# Reading a Glutamine-Rich Helical Surface with a Nanobody

A phenylalanine sits near the end of a helix, with glutamines not far off on either side. What should a binder bring to a place like that? The target is a DUF904 domain-containing protein from Methylocella silvestris, and the binder is a nanobody. The structures and the binding outcomes here all come from computation; none has been measured.

Target sequence: MNKAELLEQLSAAIDAIARSEELVANQRQIVDLFERQRQDAIQAKEMLEQFEEILASQMANRDRLLKELSEISG

Starting nanobody sequence: QVKLQESGGGLVQPGGSLRLSCASSVPISSLNFMGWYRQAPGKQRELVAGIYPNGNTLYADSVKGRFTISRDDAKNTVFLQMNSLTTEDTAVYYCNALRSSSRGIDEYWGQGTQVTVSS

Predicted starting complex, target first:
């Protein structure tokens, strides 16, 4: 993968992380609202867990791209 | 690709009722969450109501007791029944859906439908 392709993929990865961070934050507020209202939050919590796992995977992908970019001069 | 189409907005007097509909281009059973958000001029978009596949519902404190969210899986449609409307409910109402998988989080929005409560 050349440098231009890596930079493009890195930009997309950063954008995906930002969107997922917003969704995780919103989902945490939804879980909190369920709990304040003493309602069953099981599906909302499962969704939060899924969002957090996706975010972690996206961050790992960004880190891999950063490492690959740092090695391209070698 | 999920398309969401809202309908049912309009002009209503205070104390009146409206029913919003959101039709989905895919089975709503394939979505992890559907809900309604609203945005009034100069304000941030806020959650109004949400519904999960198991039928559990959630309401913002400002609408609880007045609004009812429901789903009809056979019609691939989610509804928002809005009763006892006040001018504070005036906003564009947006249908929202989320689908999560190992590939990512997909978020979908409708185009919005205007609700105006005015005497």
């Amino acid at each position: 993968m050349n440098k231009a392709e890596l930079l493009e993929q890195l930009s997309a990865a950063i954008d995906a992380i930002a969107r997922s961070e917003e969704l995780v934050a919103n989902q945490r507020q939804i879980v909190d609202l369920f709990e304040r209202q003493r309602q069953d939050a099981i599906q909302a919590k499962e969704m939060l867990e899924q969002f957090e796992e996706i975010l972690a995977s996206q961050m790992a992908n960004r880190d891999r791209l950063l490492k690959e970019l740092s090695e391209i001069s070698g | 690709q999920v398309k969401l189409q809202e309908s049912g907005g309009g002009l209503v007097q205070p104390g009146g009722s409206l029913r919003l509909s959101c039709a989905s281009s895919v089975p709503i059973s394939s979505l992890n969450f559907m809900g309604w958000y609203r945005q009034a001029p100069g304000k941030q978009r806020e959650l109004v109501a949400g519904i999960y596949p198991n039928g559990n519902t959630l309401y913002a404190d400002s609408v609880k007791g007045r609004f009812t969210i429901s789903r009809d899986d056979a019609k691939n449609t989610v509804f928002l029944q809005m009763n006892s409307l006040t001018t504070e409910d005036t906003a564009v109402y947006y249908c929202n859906a989320l689908r999560s998988s190992s590939r990512g989080i997909d978020e979908y929005w409708g185009q919005g439908t205007q609700v105006t409560v005015s005497s």

Residues are numbered sequentially along each chain, not by an antibody scheme. The phenylalanine is Phe34 of the target. Around it lie greasy residues (Leu23, Ile30, Leu33, Met47, Phe51, Ile54) and polar ones (Gln27, Gln37, Gln43, Glu46). In the starting model, the binder's CDR2 covers Phe34 with Tyr52 and Leu58, while Leu98 and Ile105 of CDR3 rest on the greasy patch around Phe51. Each design below is compared with the parent sequence, meaning the best one so far.

## Tyrosine 59 to phenylalanine, glutamate 107 to aspartate

Problem: Tyr59 ends CDR2 and Glu107 lies late in CDR3. Would one anticipate this variant to bind the target less well than the parent sequence?

Solution: No, comparable binding is predicted, and the parent sequence stays. Residue 59 holds the target's Gln37 through its backbone, and Phe59 still does so, presumably because that bond does not need the side chain's hydroxyl. Residue 107 lies lightly against Leu23 before and after.

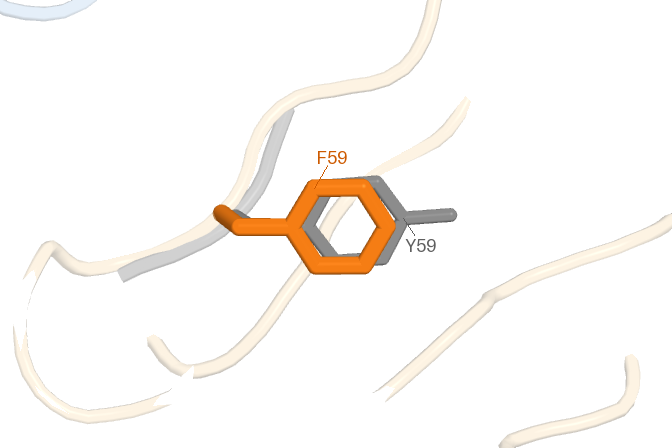
Close-up of tyrosine 59 to phenylalanine, old side chain gray and new one orange; target residues would be blue, but none is close enough to be drawn. The close-ups each come from a single predicted structure, whose polar contacts are dashed; the text goes by what most predictions agree on, which may be fewer bonds.

## Phenylalanine 33 to tyrosine, leucine 58 to isoleucine

Problem: One edit is in CDR1, the other in CDR2. Rank the pair against the parent sequence: which is predicted to bind more strongly?

Solution: The variant, by a plain margin in the prediction, so Tyr33 and Ile58 are carried forward. Tyr33 rests on the target's Met47 as Phe33 did. Ile58 keeps Leu33 and Phe34 but gives up Ile30. The contacts do not explain the gain, and the two edits cannot be separated.

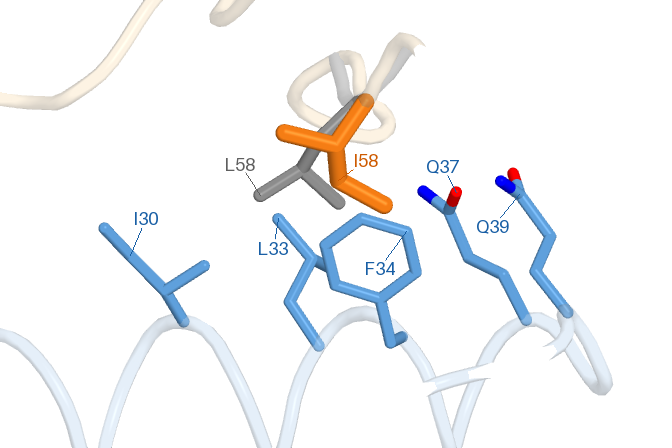
Close-up of leucine 58 to isoleucine, with target residues Ile30, Leu33, Phe34, Gln37 and Gln39.

## Tyrosine 52 to arginine, serine 101 to glycine

Problem: Tyr52 is the CDR2 aromatic over Phe34; Ser101 is in CDR3. What do these edits do to predicted binding?

Solution: They weaken it greatly in the model, and the parent sequence stays. Tyr52 had lain against Phe34, Ala44 and Met47 while hydrogen-bonding Gln27, whereas Ser101 only brushed Ile54. The model finds no placement of the variant it can trust, so there are no new contacts to read. A charged arginine may suit that largely apolar spot poorly, though the edits came together.

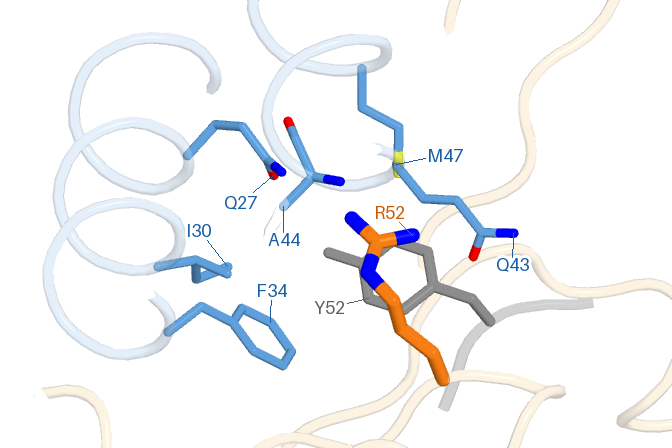
Close-up of tyrosine 52 to arginine, with target residues Gln27, Ile30, Phe34, Gln43, Ala44 and Met47.

## Asparagine 54 to leucine, leucine 98 to serine

Problem: Position 54 is in CDR2 and faces Gln43; position 98 opens the CDR3 contacts. Could you advise whether these edits weaken or strengthen the predicted grip?

Solution: Neither; the computed grip is essentially unchanged, and the parent sequence stays. Leu54 still lies on Gln43 and adds a backbone hydrogen bond to it. Ser98 touches Met47 and Phe51 only lightly, where Leu98 had packed against both. Small gains may be offsetting that loss, including a new hydrogen bond from the binder's Asn32 to Gln50.

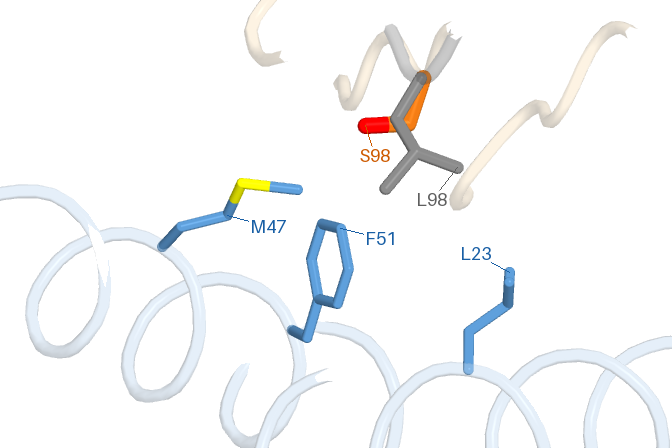
Close-up of leucine 98 to serine, with target residues Leu23, Met47 and Phe51.

## Tyrosine 52 to histidine, arginine 103 to histidine

Problem: Here is another ring at position 52, with a second histidine in CDR3. Summarise the predicted binding consequence.

Solution: Much reduced binding is predicted; the parent sequence stays. His52 still covers Phe34 and Ala44 and reaches Gln43, but loses Met47 and the hydrogen bond to Gln27. His103 gives up a slight contact with Gln58. Histidine's smaller, more polar ring may be a poorer cover than tyrosine's, but the share owed to each edit is unknown.

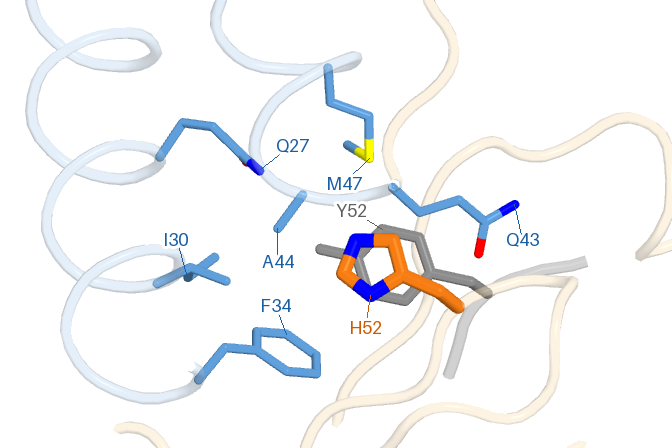
Close-up of tyrosine 52 to histidine, with target residues Gln27, Ile30, Phe34, Gln43, Ala44 and Met47.

## Tyrosine 52 to lysine, isoleucine 58 to tyrosine

Problem: Both edits fall in CDR2, on the two side chains that meet Phe34. Would one anticipate weaker binding than the parent sequence's?

Solution: Yes, far weaker binding is predicted, and the parent sequence stays. Tyr52 had its apolar neighbors and Gln27; Ile58 had Leu33 and Phe34. The model offers no reliable placement for the variant, so what replaces those contacts is unknown. Lysine's charge is a plausible handicap, as arginine's may be, but the bulkier Tyr58 could share the blame.

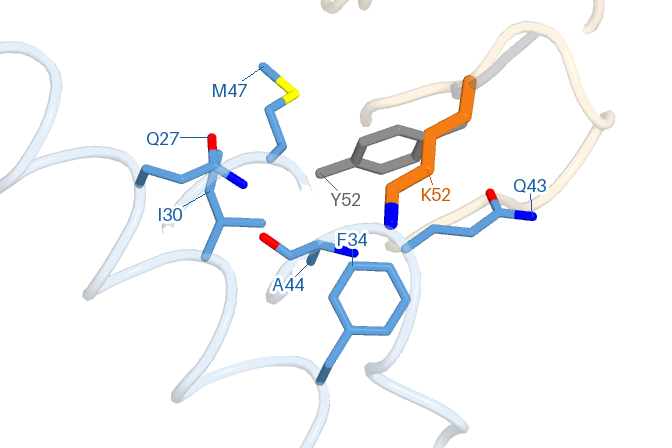
Close-up of tyrosine 52 to lysine, the variant laid onto the earlier design's pose, with target residues Gln27, Ile30, Phe34, Gln43, Ala44 and Met47.

## Tyrosine 33 to isoleucine, isoleucine 105 to arginine

Problem: One edit is in CDR1, the other late in CDR3. Rank the variant against the parent sequence: which is predicted to bind more strongly?

Solution: The parent sequence, plainly, so it stays. Ile33 still rests on Met47. Arg105 keeps Leu23 and Phe51 but loses Ile54, which Ile105 had also covered. Setting a charge among these greasy residues probably costs something, although the loss of Tyr33 may matter too.

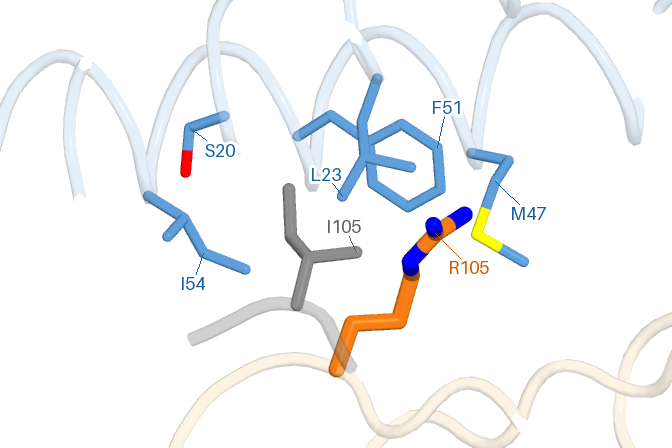
Close-up of isoleucine 105 to arginine, with target residues Ser20, Leu23, Met47, Phe51 and Ile54.

## Tyrosine 33 to asparagine, isoleucine 58 to alanine

Problem: Two side chains are cut down, in CDR1 and CDR2. What does this do to predicted binding?

Solution: It weakens binding plainly in the prediction, and the parent sequence stays. The partners hardly change: Asn33 still meets Met47, and Ala58 still meets Leu33 and Phe34. Smaller side chains probably bury less surface even against the same neighbors. Nothing here shows which edit costs more.

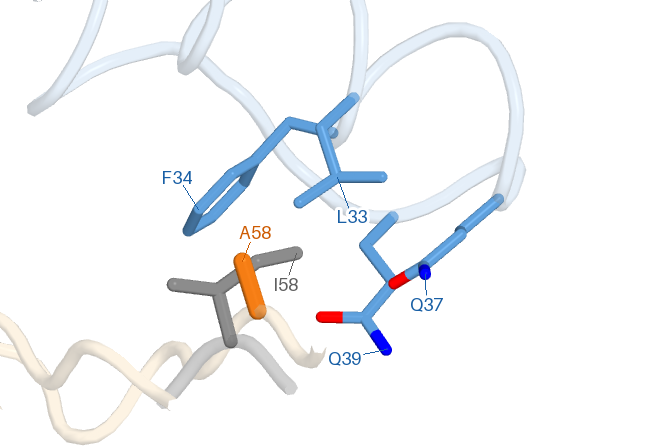
Close-up of isoleucine 58 to alanine, with target residues Leu33, Phe34, Gln37 and Gln39.

## Asparagine 32 to serine, asparagine 56 to alanine

Problem: Two asparagines, in CDR1 and CDR2, become smaller. Could you advise whether this weakens or strengthens the predicted grip?

Solution: It strengthens it, plainly, in the model; Ser32 and Ala56 are carried forward. Asn32 had lightly touched Met47 and Gln50, and Asn56 had lightly touched Asp40. Ser32 keeps only the brush with Met47, and Ala56 has no steady partner. Perhaps the lost amides were contributing little, but the contacts do not account for a gain.

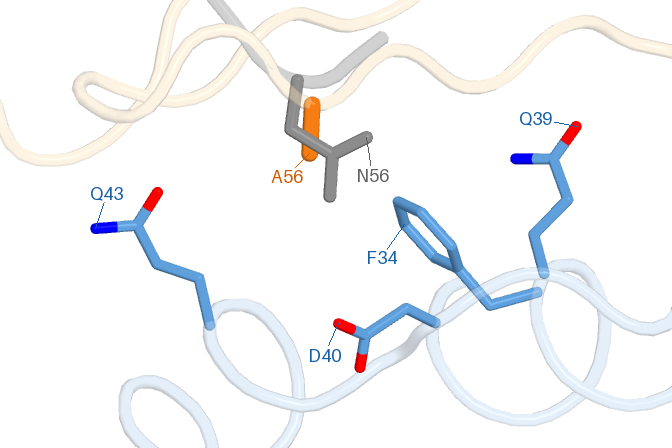
Close-up of asparagine 56 to alanine, with target residues Phe34, Gln39, Asp40 and Gln43.

## Tyrosine 52 to tryptophan, asparagine 54 to arginine

Problem: CDR2 receives a larger aromatic and a positive charge. Summarise the predicted binding consequence.

Solution: Greatly enhanced binding is predicted, and Trp52 and Arg54 are carried forward. Trp52 gives up the hydrogen bond to Gln27 but adds Ile30 to Phe34, Gln43, Ala44 and Met47. Arg54 keeps its backbone bond to Gln43 and forms a salt bridge with Glu46. Broader apolar cover and paired opposite charges are both plausible reasons; the design does not divide the credit.

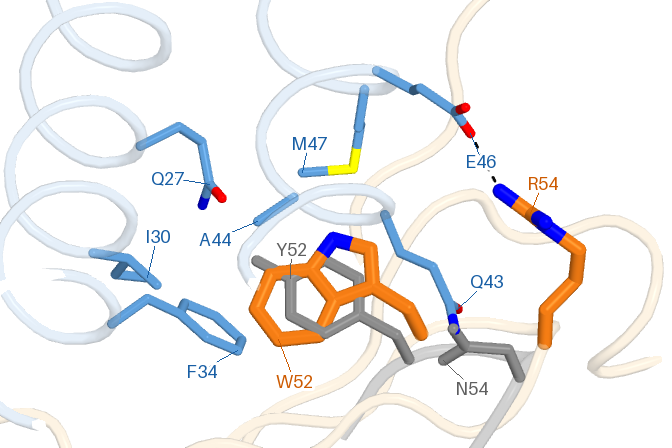
Close-up of tyrosine 52 to tryptophan and asparagine 54 to arginine, with target residues Gln27, Ile30, Phe34, Gln43, Ala44, Glu46 and Met47.

## Alanine 56 to valine, isoleucine 58 to phenylalanine

Problem: Both CDR2 side chains grow. Would one anticipate weaker binding than the parent sequence's?

Solution: Yes, far weaker binding is predicted; the parent sequence stays. Ala56 had rested on Gln43 and bonded to it through its backbone; Val56 turns to Phe34 instead. Phe58 gains Ile30 but loses Leu33, and Arg54 loses its backbone bond to Gln43. The added bulk may be disturbing this strand of contacts, though either edit could be responsible.

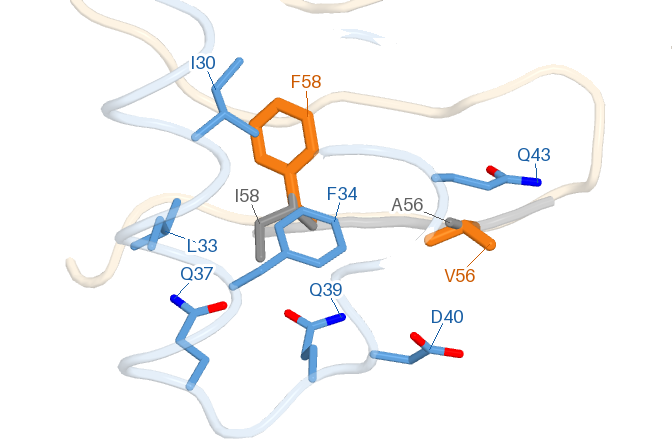
Close-up of isoleucine 58 to phenylalanine and alanine 56 to valine, with target residues Ile30, Leu33, Phe34, Gln37, Gln39, Asp40 and Gln43.

## Tryptophan 52 to methionine, isoleucine 58 to methionine

Problem: Two flexible, greasy side chains enter CDR2. Rank the variant against the parent sequence: which is predicted to bind more strongly?

Solution: The parent sequence, by a large margin, so it stays. Met52 keeps most of Trp52's neighbors but not Ile30, which Met58 picks up alongside Leu33 and Phe34. Arg54 loses its salt bridge with Glu46, and Ala56 its backbone bond to Gln43. Methionine is greasy but lacks an aromatic ring, which may matter at position 52.

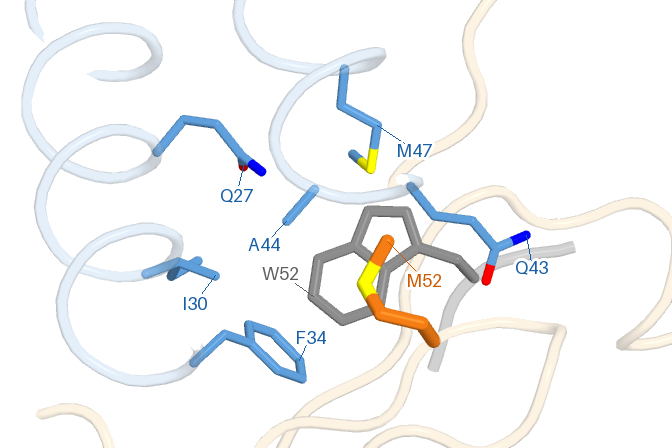
Close-up of tryptophan 52 to methionine, with target residues Gln27, Ile30, Phe34, Gln43, Ala44 and Met47.

## Isoleucine 58 to leucine, isoleucine 105 to methionine

Problem: Greasy replaces greasy, in CDR2 and CDR3. What does this do to predicted binding?

Solution: It weakens binding plainly in the prediction, and the parent sequence stays. Leu58 keeps Leu33 and Phe34; Met105 keeps Ser20, Leu23, Phe51 and Ile54 and even adds Val24. Elsewhere, the binder's Leu47 leaves Ile30 and Ala56 loses its backbone bond to Gln43. The direct contacts do not explain the drop.

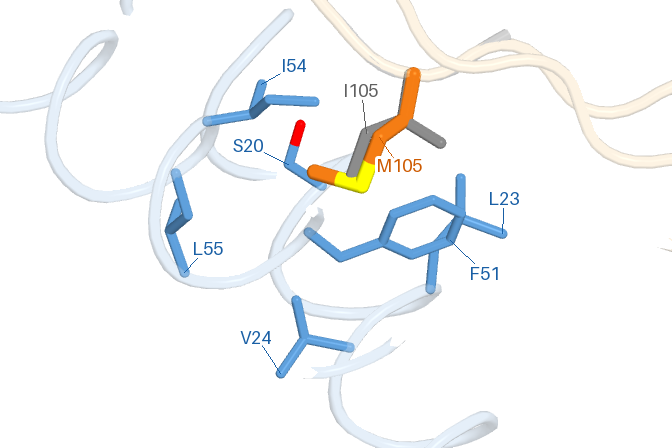
Close-up of isoleucine 105 to methionine, with target residues Ser20, Leu23, Val24, Phe51, Ile54 and Leu55.

## Isoleucine 58 to asparagine, leucine 98 to aspartate

Problem: Polar groups replace greasy ones in CDR2 and CDR3. Could you advise whether this weakens or strengthens the predicted grip?

Solution: It weakens it greatly in the model; the parent sequence stays. Ile58 had covered Leu33 and Phe34, and Leu98 had covered Leu23, Gln27 and Phe51. No dependable placement emerges for the variant. Polar and charged groups probably fit these greasy neighbors badly, but the edits are not separated.

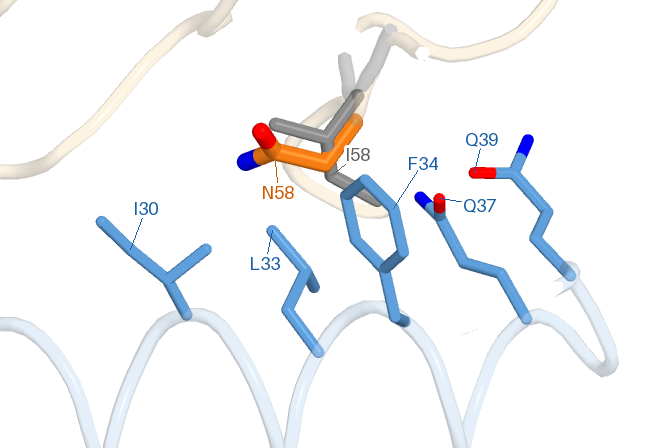
Close-up of isoleucine 58 to asparagine, with target residues Ile30, Leu33, Phe34, Gln37 and Gln39.

## Arginine 54 to threonine, isoleucine 58 to arginine

Problem: The positive charge leaves position 54 and another arrives at 58. Summarise the predicted binding consequence.

Solution: Greatly reduced binding is predicted, and the parent sequence stays. The binder now sits differently on the target: Thr54 meets Met47 and Phe51, while Arg58 meets Phe34 and Gln43 and hydrogen-bonds Gln39 and the backbone of Asp40. The salt bridge to Glu46 is gone. New polar bonds apparently do not make up for the old arrangement.

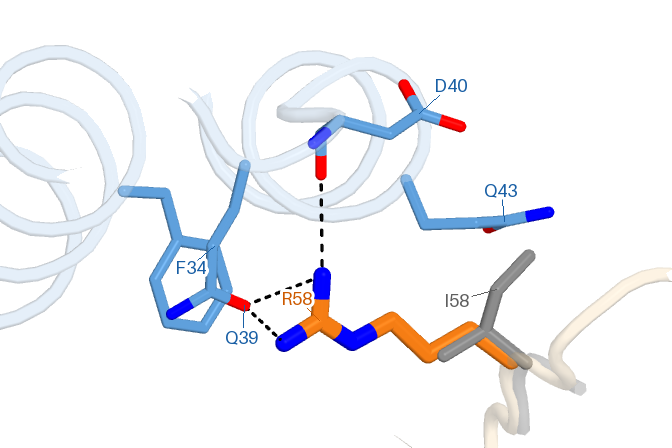
Close-up of isoleucine 58 to arginine, the old binder laid onto the new pose, with target residues Phe34, Gln39, Asp40 and Gln43.

## Serine 101 to arginine, serine 102 to glycine

Problem: Both edits lie in the middle of CDR3. Would one anticipate weaker binding than the parent sequence's?

Solution: No, comparable binding is predicted, and the parent sequence stays. Arg101 grazes Ile54 just as Ser101 did, and Gly102 trades a slight touch on Ser57 for one on Ile54. With so little contact before or after, there is probably little to gain or lose.

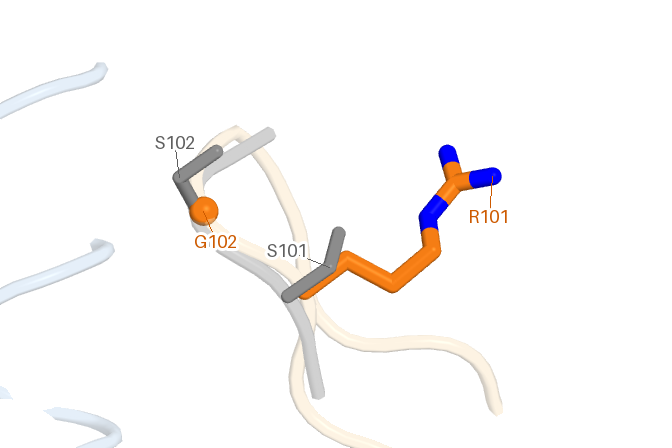
Close-up of serine 101 to arginine and serine 102 to glycine; no target residue is close enough to be drawn.

## The design that remains

The overall best is the parent sequence left standing, with Ser32, Tyr33, Trp52, Arg54, Ala56 and Ile58. It is predicted to bind far better than the starting nanobody.

Final nanobody sequence: QVKLQESGGGLVQPGGSLRLSCASSVPISSLSYMGWYRQAPGKQRELVAGIWPRGATIYADSVKGRFTISRDDAKNTVFLQMNSLTTEDTAVYYCNALRSSSRGIDEYWGQGTQVTVSS

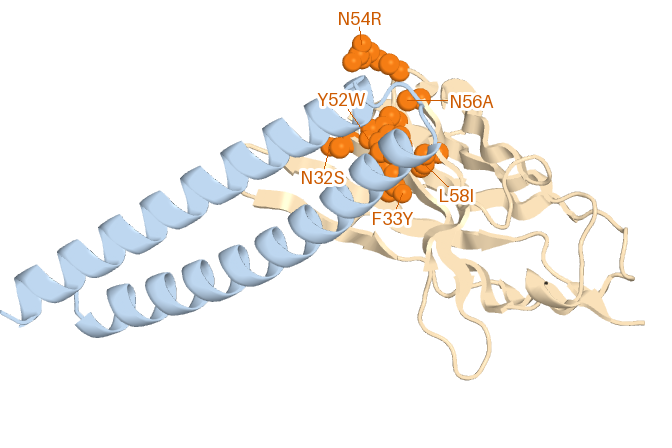
The whole final complex, target pale blue and binder pale orange, with the side chains that differ from the start as orange spheres.

## What does this target want from a binder?

The predictions favor a broad aromatic at position 52, over Phe34, Ile30, Ala44 and Met47. Tryptophan is in the best design, and arginine, lysine, histidine and methionine all appear in much weaker ones, though always with a second edit.

At position 58, against Leu33 and Phe34, they favor isoleucine. Every replacement tried there came out weaker, whether smaller, larger, polar, charged or merely leucine, but each had a companion edit. At position 33, beside Met47, tyrosine is favored over isoleucine and asparagine, with the same doubt.

Position 54 looks suited to arginine, which can pair with Glu46, and small alanine at 56 keeps company with Gln43; valine there belongs to a much weaker design. In CDR3, isoleucine at 105 is favored among Leu23, Phe51 and Ile54. Position 98 is less clear: serine was tolerated in an earlier parent sequence, while aspartate came with a collapse.

What should one avoid? Chiefly, charge or strong polarity facing the greasy patch. Positions 59, 101 and 102 appear tolerant of the few changes tried, so the predictions favor spending effort elsewhere.